# Designing a minibinder for a Cordycipitaceae phosphatidylethanolamine-binding protein

A tryptophan stands out from one loop of this site, with a tyrosine and two phenylalanines close by in the chain. A second tryptophan, on a helix, and a proline-rich loop complete most of the surface. The target was a phosphatidylethanolamine-binding protein from the fungal family Cordycipitaceae, and the binder was a 68-residue miniprotein. All structures and effects described here came from a structure prediction model, and no binding was measured.

Target sequence: MPSNENAQAIMAAIATDRSKVLGVVIGDKKIEPPGFYIPRGEARALPEISFPVPNPSARYIIVSMDFDAPYPSWPFFGPVLHWVQANLVPISSSSAQEGDFVTLGMEEGSVGCIARYLSPNPPPGSTPHRYGFYLYEQPDGFDAARWAPDADGNMGNWTRIRFGLDEWEKEAGLGAMLAANYFTSN

Starting binder: QDFDADAMSEESRERARELFEEAVESAGGSSVSPRRIARGLVRYFRIVFGDIDEEFIERALRKLEERQ

Folding the sequences together gives this model.
């Protein structure tokens, strides 16, 4: 199993520390509380991400993984990478207050998809899988194009199985996770 | 996703074979039936690689059923 200690740690922390809970909306479903169930057919939309980010002039990266593939009782493929999006920026409002949740989005004309969002698609009859989301501040000099092919904006699908986020953090120069959340689906 | 089975490299096929063999060894301690294990393997190969050689799928299923 690849190393994902930082994801495991923050997933444990958000059970009791609300300050680390990432805002996630998929379609019309807000993930609240962490672990909220969303049927696969209602989780097809690209997630909307929000957080009271500490640096409004920084860029941000989101990573999503399924820990329980192919089944929670035998998660042999876990984690499976479901989304990596870089170059997210705060979408601010003139009425926003310090500490408010702000949506993280793409500037018009910018690119940053490293791994396109794959919605939940567990095997029929599986118990629900955990789909985690992990937010990072994007380091200076980060180049999303280094990690994604030009043609489809994907990291290469084979690398999605048994994804090692701890190792990718080091290779990409990422710091600590700022926030996390997860939903469950089958 | 526009995956082409003809584009699946020999390296990717070898990784898939190695992963399948490891999965068969792992399944001996699992509470999931061999049939469900085979379905999970095939489903995630299809998600990751798109179209998969049907002969490879059949070999995977046979090997898992032999482990019963």
């Amino acid at each position: 199993m690849p190393s994902n200690e930082n994801a495991q740690a923050i997933m444990a922390a958000i059970a009791t520390d609300r300050s680390k809970v990432l805002g996630v909306v998929i379609g019309d479903k807000k993930i609240e509380p962490p672990g909220f169930y969303i049927p696969r057919g209602e989780a097809r939309a690209l997630p909307e991400i929000s957080f009271p980010v500490p640096n409004p002039s920084a860029r941000y990266i989101i990573v999503s993984m399924d820990f329980d593939a192919p089944y929670p009782s035998w998660p042999f493929f876990g984690p499976v990478l479901h989304w990596v999006q870089a170059n997210l920026v705060p979408i601010s409002s003139s009425s926003a207050q310090e500490g408010d949740f702000v949506t993280l989005g793409m500037e018009e004309g910018s690119v940053g998809c490293i791994a396109r969002y794959l919605s939940p698609n567990p095997p029929p009859g599986s118990t629900p899988h955990r789909y985690g989301f992990y937010l990072y501040e994007q380091p200076d000099g980060f180049d999303a194009a280094r990690w994604a092919p030009d043609a489809d904006g994907n990291m290469g699908n084979w690398t999605r199985i048994r994804f090692g986020l701890d190792e990718w953090e080091k290779e990409a120069g990422l710091g600590a996770m700022l926030a996390a959340n997860y939903f469950t689906s089958n | 996703q526009d995956f082409d089975a003809d584009a699946m490299s020999e390296e990717s096929r070898e990784r898939a074979r190695e992963l399948f063999e490891e999965a068969v060894e792992s399944a001996g301690g699992s509470s999931v039936s061999p049939r469900r294990i085979a379905r999970g393997l095939v489903r995630y190969f299809r998600i990751v690689f798109g179209d998969i050689d049907e002969e490879f799928i059949e070999r995977a299923l046979r090997k898992l059923e032999e482990r019963q």

In the starting model, the binder's first helix lay against target W74, F76, F77 and W158. Its second helix shared much of that surface and also reached target Y71 and the loop from N121 to P124. Every edit was made in the binder, and each mutant was compared with the reference, meaning the best design up to that point.

## The first helix and the aromatic patch

A23V was predicted to bind more weakly than the starting design. The alanine had rested on target W74 and F76, whereas the valine mutant could not be placed with confidence. A side chain branched so near the backbone may have crowded those rings, though there were no reliable new contacts to confirm it.

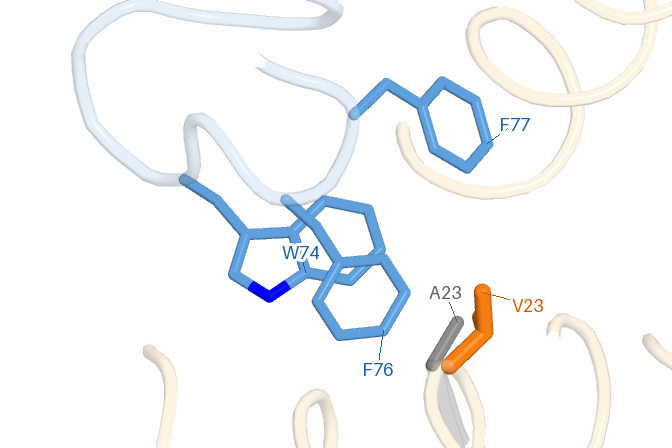
A23V beside target W74, F76 and F77, with the old side chain in gray, the new one in orange and target residues in blue. Each close-up shows one of several predicted models, with close polar atoms joined by dashes; the text follows the consensus of the predictions, so the two can differ.

F3E+A16K+L19M+F49I ranked lower, and its position on the target was uncertain. Binder A16, L19 and F49 had all touched target W158, with L19 also covering F76 and F77, while binder F3 had met target N157. Introducing charges and reshaping the nonpolar face could each have done harm, and the effects could not be separated.

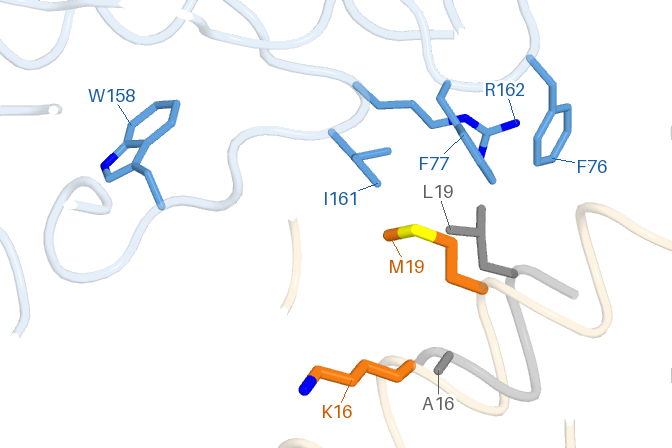
L19M and A16K near target F76, F77, W158, I161 and R162.

With L19I+E22S+A23P+F49I, predicted binding was reduced, again without a dependable model of the complex. These edits altered side chains that had met target W74, F76, F77 and W158, and removed the acid that had paired with target R162. Proline tends to disrupt a helix, which made A23P a suspect, but no mutant tested it alone.

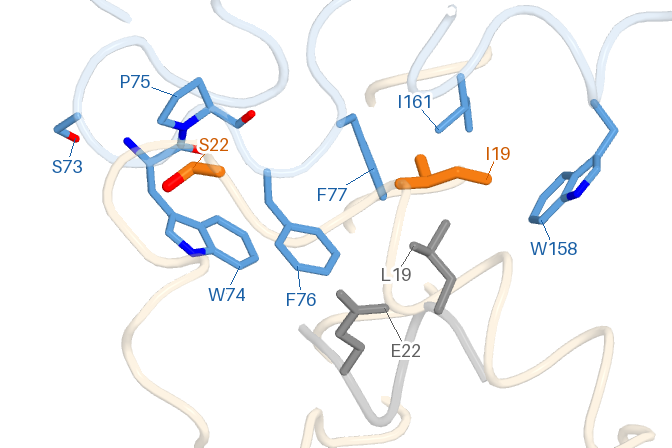
L19I and E22S, laid onto the earlier design's pose, with target W74, F76, F77 and W158.

## The proline-rich loop and the edges of the patch

R43H was predicted to bind more tightly and became the reference. The arginine, on the second helix, had stretched along target N121 to P124 and formed hydrogen bonds there, but it also lay near the like charge of target R40. Histidine kept contact with target P122 and P123 and hydrogen-bonded to the backbone of N121. Being shorter and mostly neutral, it probably relieved the repulsion while still gripping the loop. Elsewhere, binder S12 gained a hydrogen bond to target W158.

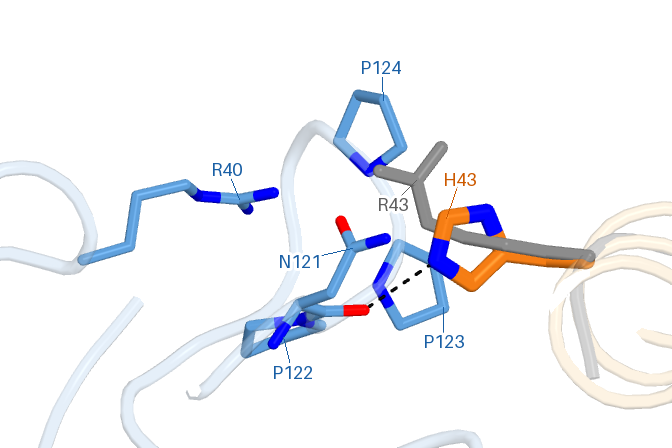
R43H with target R40, N121, P122, P123 and P124.

R15K left predicted binding about unchanged and was not retained. Lysine lay against target W158 as arginine had, suggesting that either long side chain could cover this part of the ring. Binder F45 lost its contact with W158 at no evident cost.

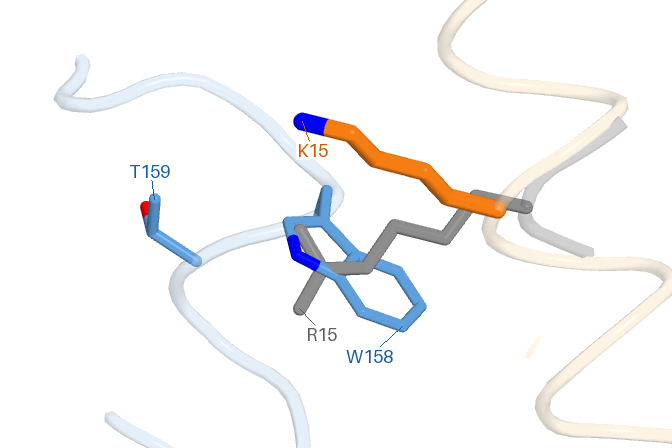
R15K next to target W158 and T159.

E22D was predicted to be tolerated, and the reference stood. Glutamate had leaned on target F76 and formed a salt bridge with target R162. The shorter aspartate only grazed F76 and made no such bridge, so the ion pair appeared to contribute little.

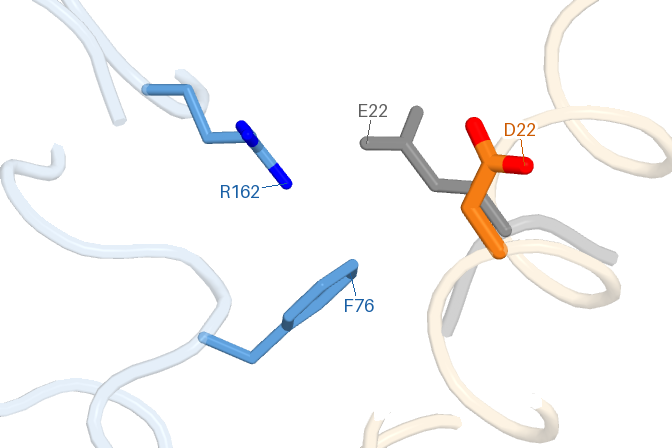
E22D with target F76 and R162.

F3Y ranked level with the reference. In that reference, the phenylalanine in the binder's N-terminal loop had no consistent partner on the target. Tyrosine merely brushed target R116, so the added hydroxyl seemed to find nothing useful.

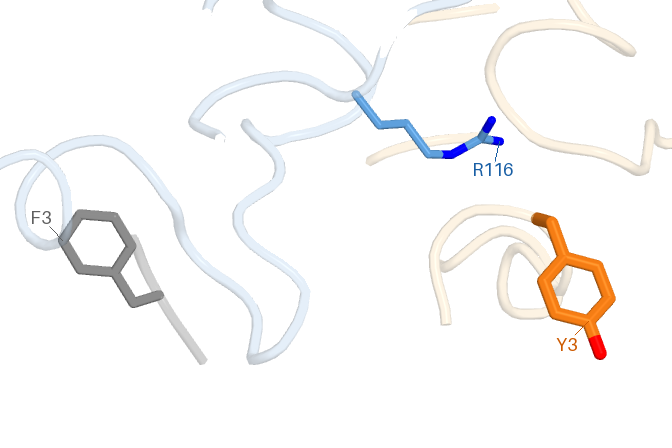
F3Y near target R116, with the old binder laid onto the new pose.

F3L also made no clear difference to predicted binding, and F3 stayed. Leucine did reach target L118 and R160, but binder Y44 lost its contact with target V80 and its hydrogen bonds to target D66 and H129. Either these changes offset one another or none mattered much.

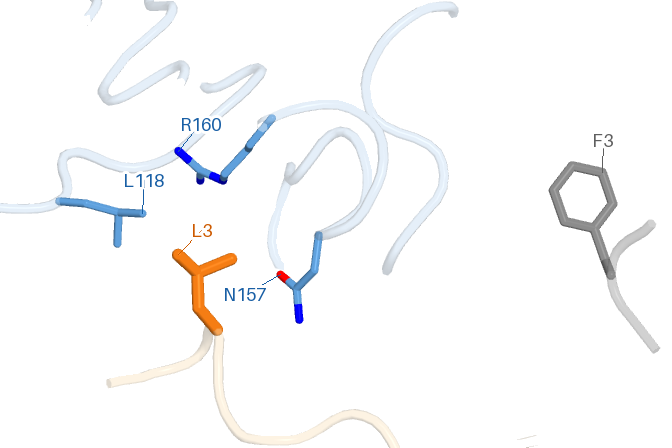
F3L with target L118, N157 and R160, the old binder laid onto the new pose.

H43F was predicted to be damaging. Phenylalanine lay along target N121 to P124, touching more of the loop than histidine had, but it could not hydrogen-bond to the N121 backbone. Binder Y44 also lost its contacts with target V80 and H129. Taken with the arginine result, this suggested that position 43 suited a side chain able to hydrogen-bond without carrying a full positive charge.

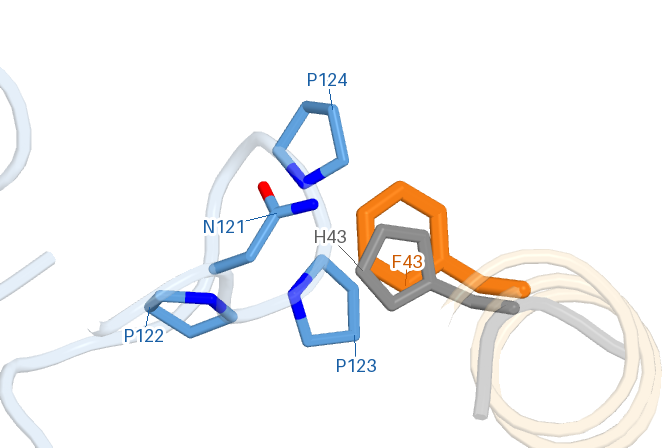
H43F against target N121, P122, P123 and P124.

For A23S, predicted binding was essentially unchanged, and alanine was kept. Serine sat against target W74 and F76 just as alanine had. Beside the valine result, this implied that size mattered more here than a little polarity.

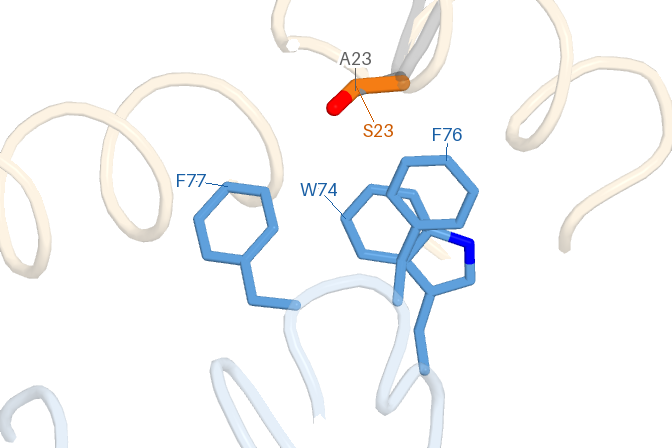
A23S beside target W74, F76 and F77.

## Both helices around target F77

F45W was predicted to bind far more tightly and became the reference. The local contacts did not explain why: phenylalanine had touched target F77 and W158, while tryptophan made no lasting contact with the target. Binder F3 now settled against target H82, L118 and N121, binder S12 drew away from target W158, and binder E22 lost its salt bridge. The larger ring may have changed the binder's own packing and so the way it presented its surface.

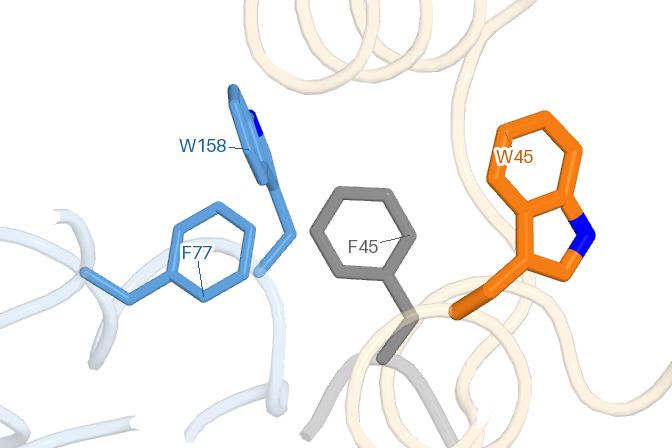
F45W with target F77 and W158.

F20I ranked far lower. In the reference, this first-helix phenylalanine lay against target F77, which isoleucine scarcely reached. Binder F3 also lost contact with target H82, N121 and N157, although binder V48 gained N157. The flat ring was probably needed to meet F77, and it may also have supported the binder's core.

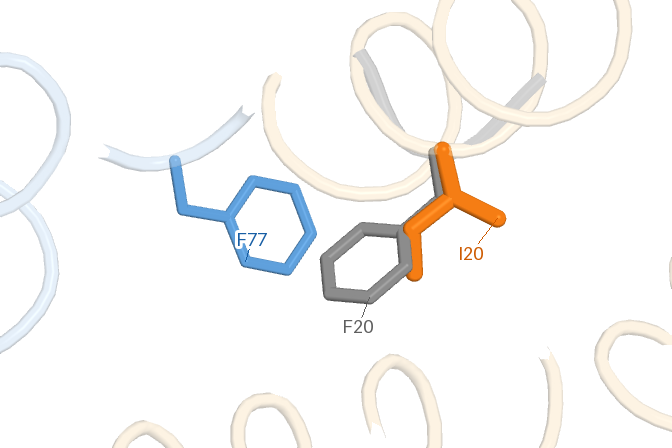
F20I beside target F77.

S12Q+G40A+Y44F+V48I improved predicted binding, and all four edits passed into the reference. Glutamine lay on target W158, which serine had hardly touched. Alanine filled space against target P70 and Y71, where glycine had offered a backbone hydrogen bond to Y71. Phenylalanine kept the tyrosine's contacts with target A69, P70 and F77, exchanging P123 for V80. Isoleucine extended the valine's contact with target W158 to N157 and I161. The set plausibly gave a closer fit to a largely nonpolar surface, but no single edit could be credited.

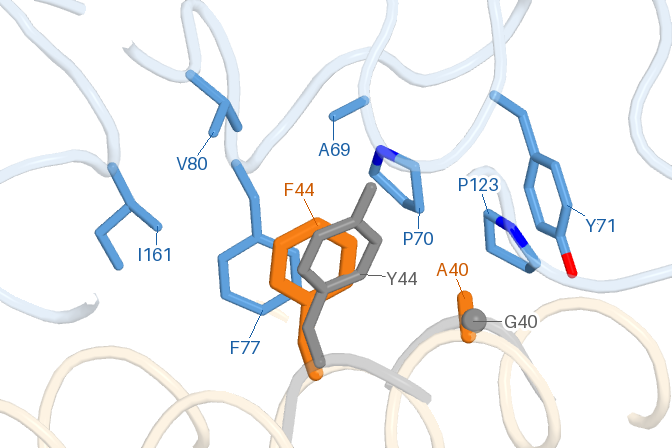
Y44F and G40A with target A69, P70, Y71, F77, V80 and P123.

## The W74 loop and the flanks of the site

A23W was predicted to be severely damaging. Tryptophan added target P70 and F77 to the alanine's partners, W74 and F76. However, binder S26 lost both its hydrogen bond and its packing with target W74, and binder L41 came away from target F77. The large ring seemed to act as a wedge, making contacts at its neighbors' expense.

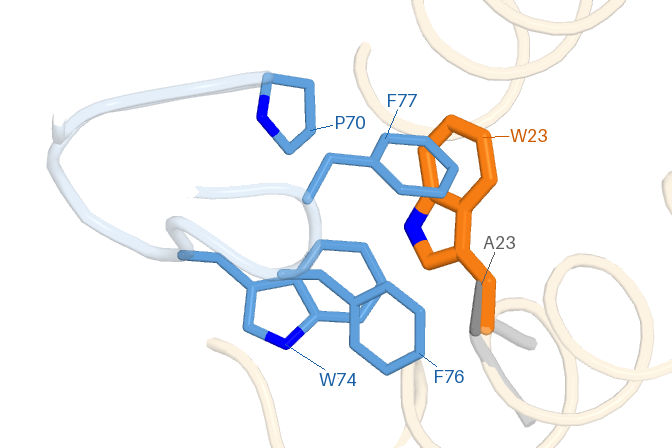
A23W among target P70, W74, F76 and F77.

Q1N was predicted to be tolerated and was not adopted. The terminal glutamine had only skimmed target N121, and asparagine had no regular contact at all. Binder H43 lost its contact with target P122 without an apparent penalty.

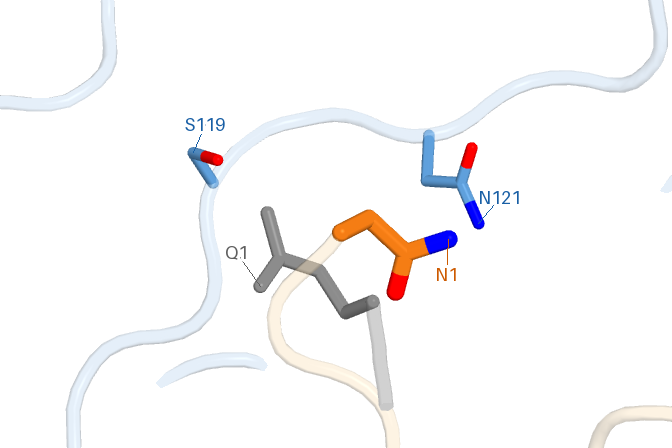
Q1N near target S119 and N121.

A27R+A40P+H43R+F44W was predicted to bind much more weakly, and the binder shifted on the target. Arginine at 27 still touched target W74, and tryptophan at 44 added target P123 to the phenylalanine's contacts. Proline at 40, however, lost target P70 and barely met Y71, while arginine at 43 gave up the histidine's hydrogen bond and just reached target P124. Binder F20, S30 and V32 lost target F77, W74 and Y71, respectively. Arginine at 43 had already ranked below histidine, but a proline in the helix or the added bulk could also have contributed.

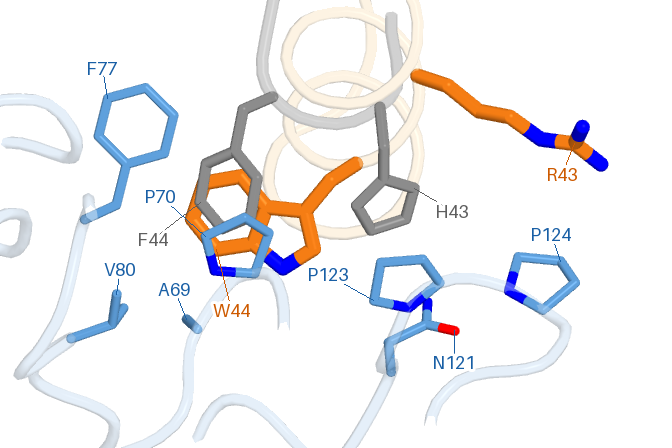
F44W and H43R with target A69, P70, F77, V80, N121, P123 and P124.

With A23K, predicted binding fell sharply. Lysine kept the alanine's contact with target F76 but lost W74, and it brought a positive charge near target R162. Binder S26 again parted from target W74, and binder L19 from target F76. Repulsion may have added to the cost, but excess size was the feature shared with valine and tryptophan.

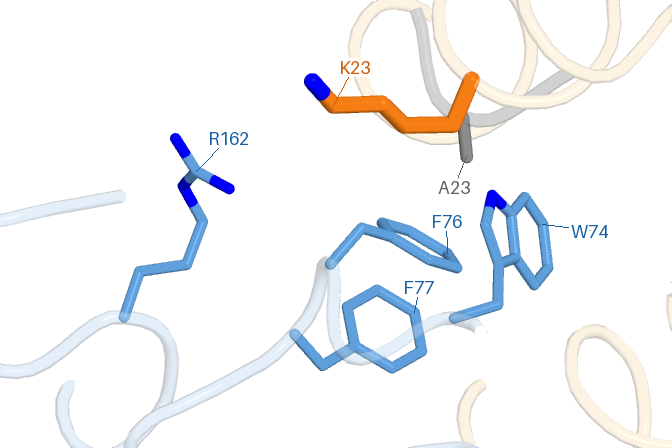
A23K with target W74, F76, F77 and R162.

## The interface as a whole

The best design carried S12Q+G40A+R43H+Y44F+F45W+V48I. It ranked far above the starting design, and its interface was predicted with confidence.

Final binder: QDFDADAMSEEQRERARELFEEAVESAGGSSVSPRRIARALVHFWRIIFGDIDEEFIERALRKLEERQ

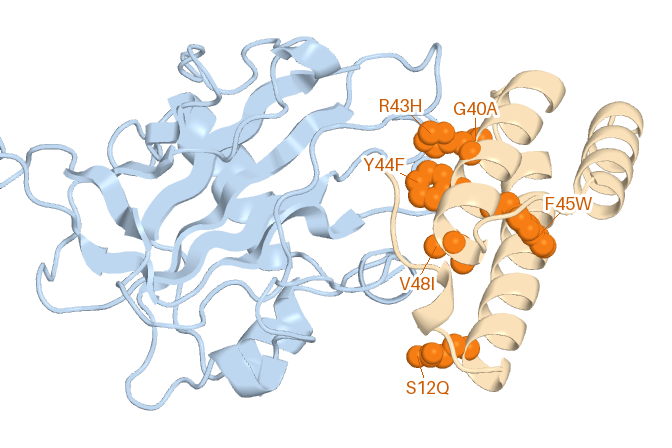
The final complex, with the target in pale blue, the binder in pale orange and the side chains that differ from the start as orange spheres.

The predictions favored a close, mostly nonpolar fit around the target's aromatic residues. Against target W74 and F76, binder position 23 needed to be as small as alanine or serine, with binder S26 hydrogen-bonding to W74. Target F77 was met by binder L19, F20, L41 and F44, and the ring at 20 was strongly preferred to isoleucine. Target W158 was covered by binder M8, Q12, R15, A16, L19 and I48, with lysine an acceptable alternative at 15.

On the second helix, the models favored histidine at 43 against the proline-rich loop and tryptophan at 45, whose benefit appeared to be indirect. Binder A40, F44 and I48 were supported only as a set with Q12. The substitutions tried singly at binder positions 1, 3 and 22 had little predicted effect.

The predictions argued against bulk at binder position 23, against a purely nonpolar ring at 43, and against positive charge placed near target R40 or R162. Proline in either helix also warranted caution, although it was tested only alongside other edits.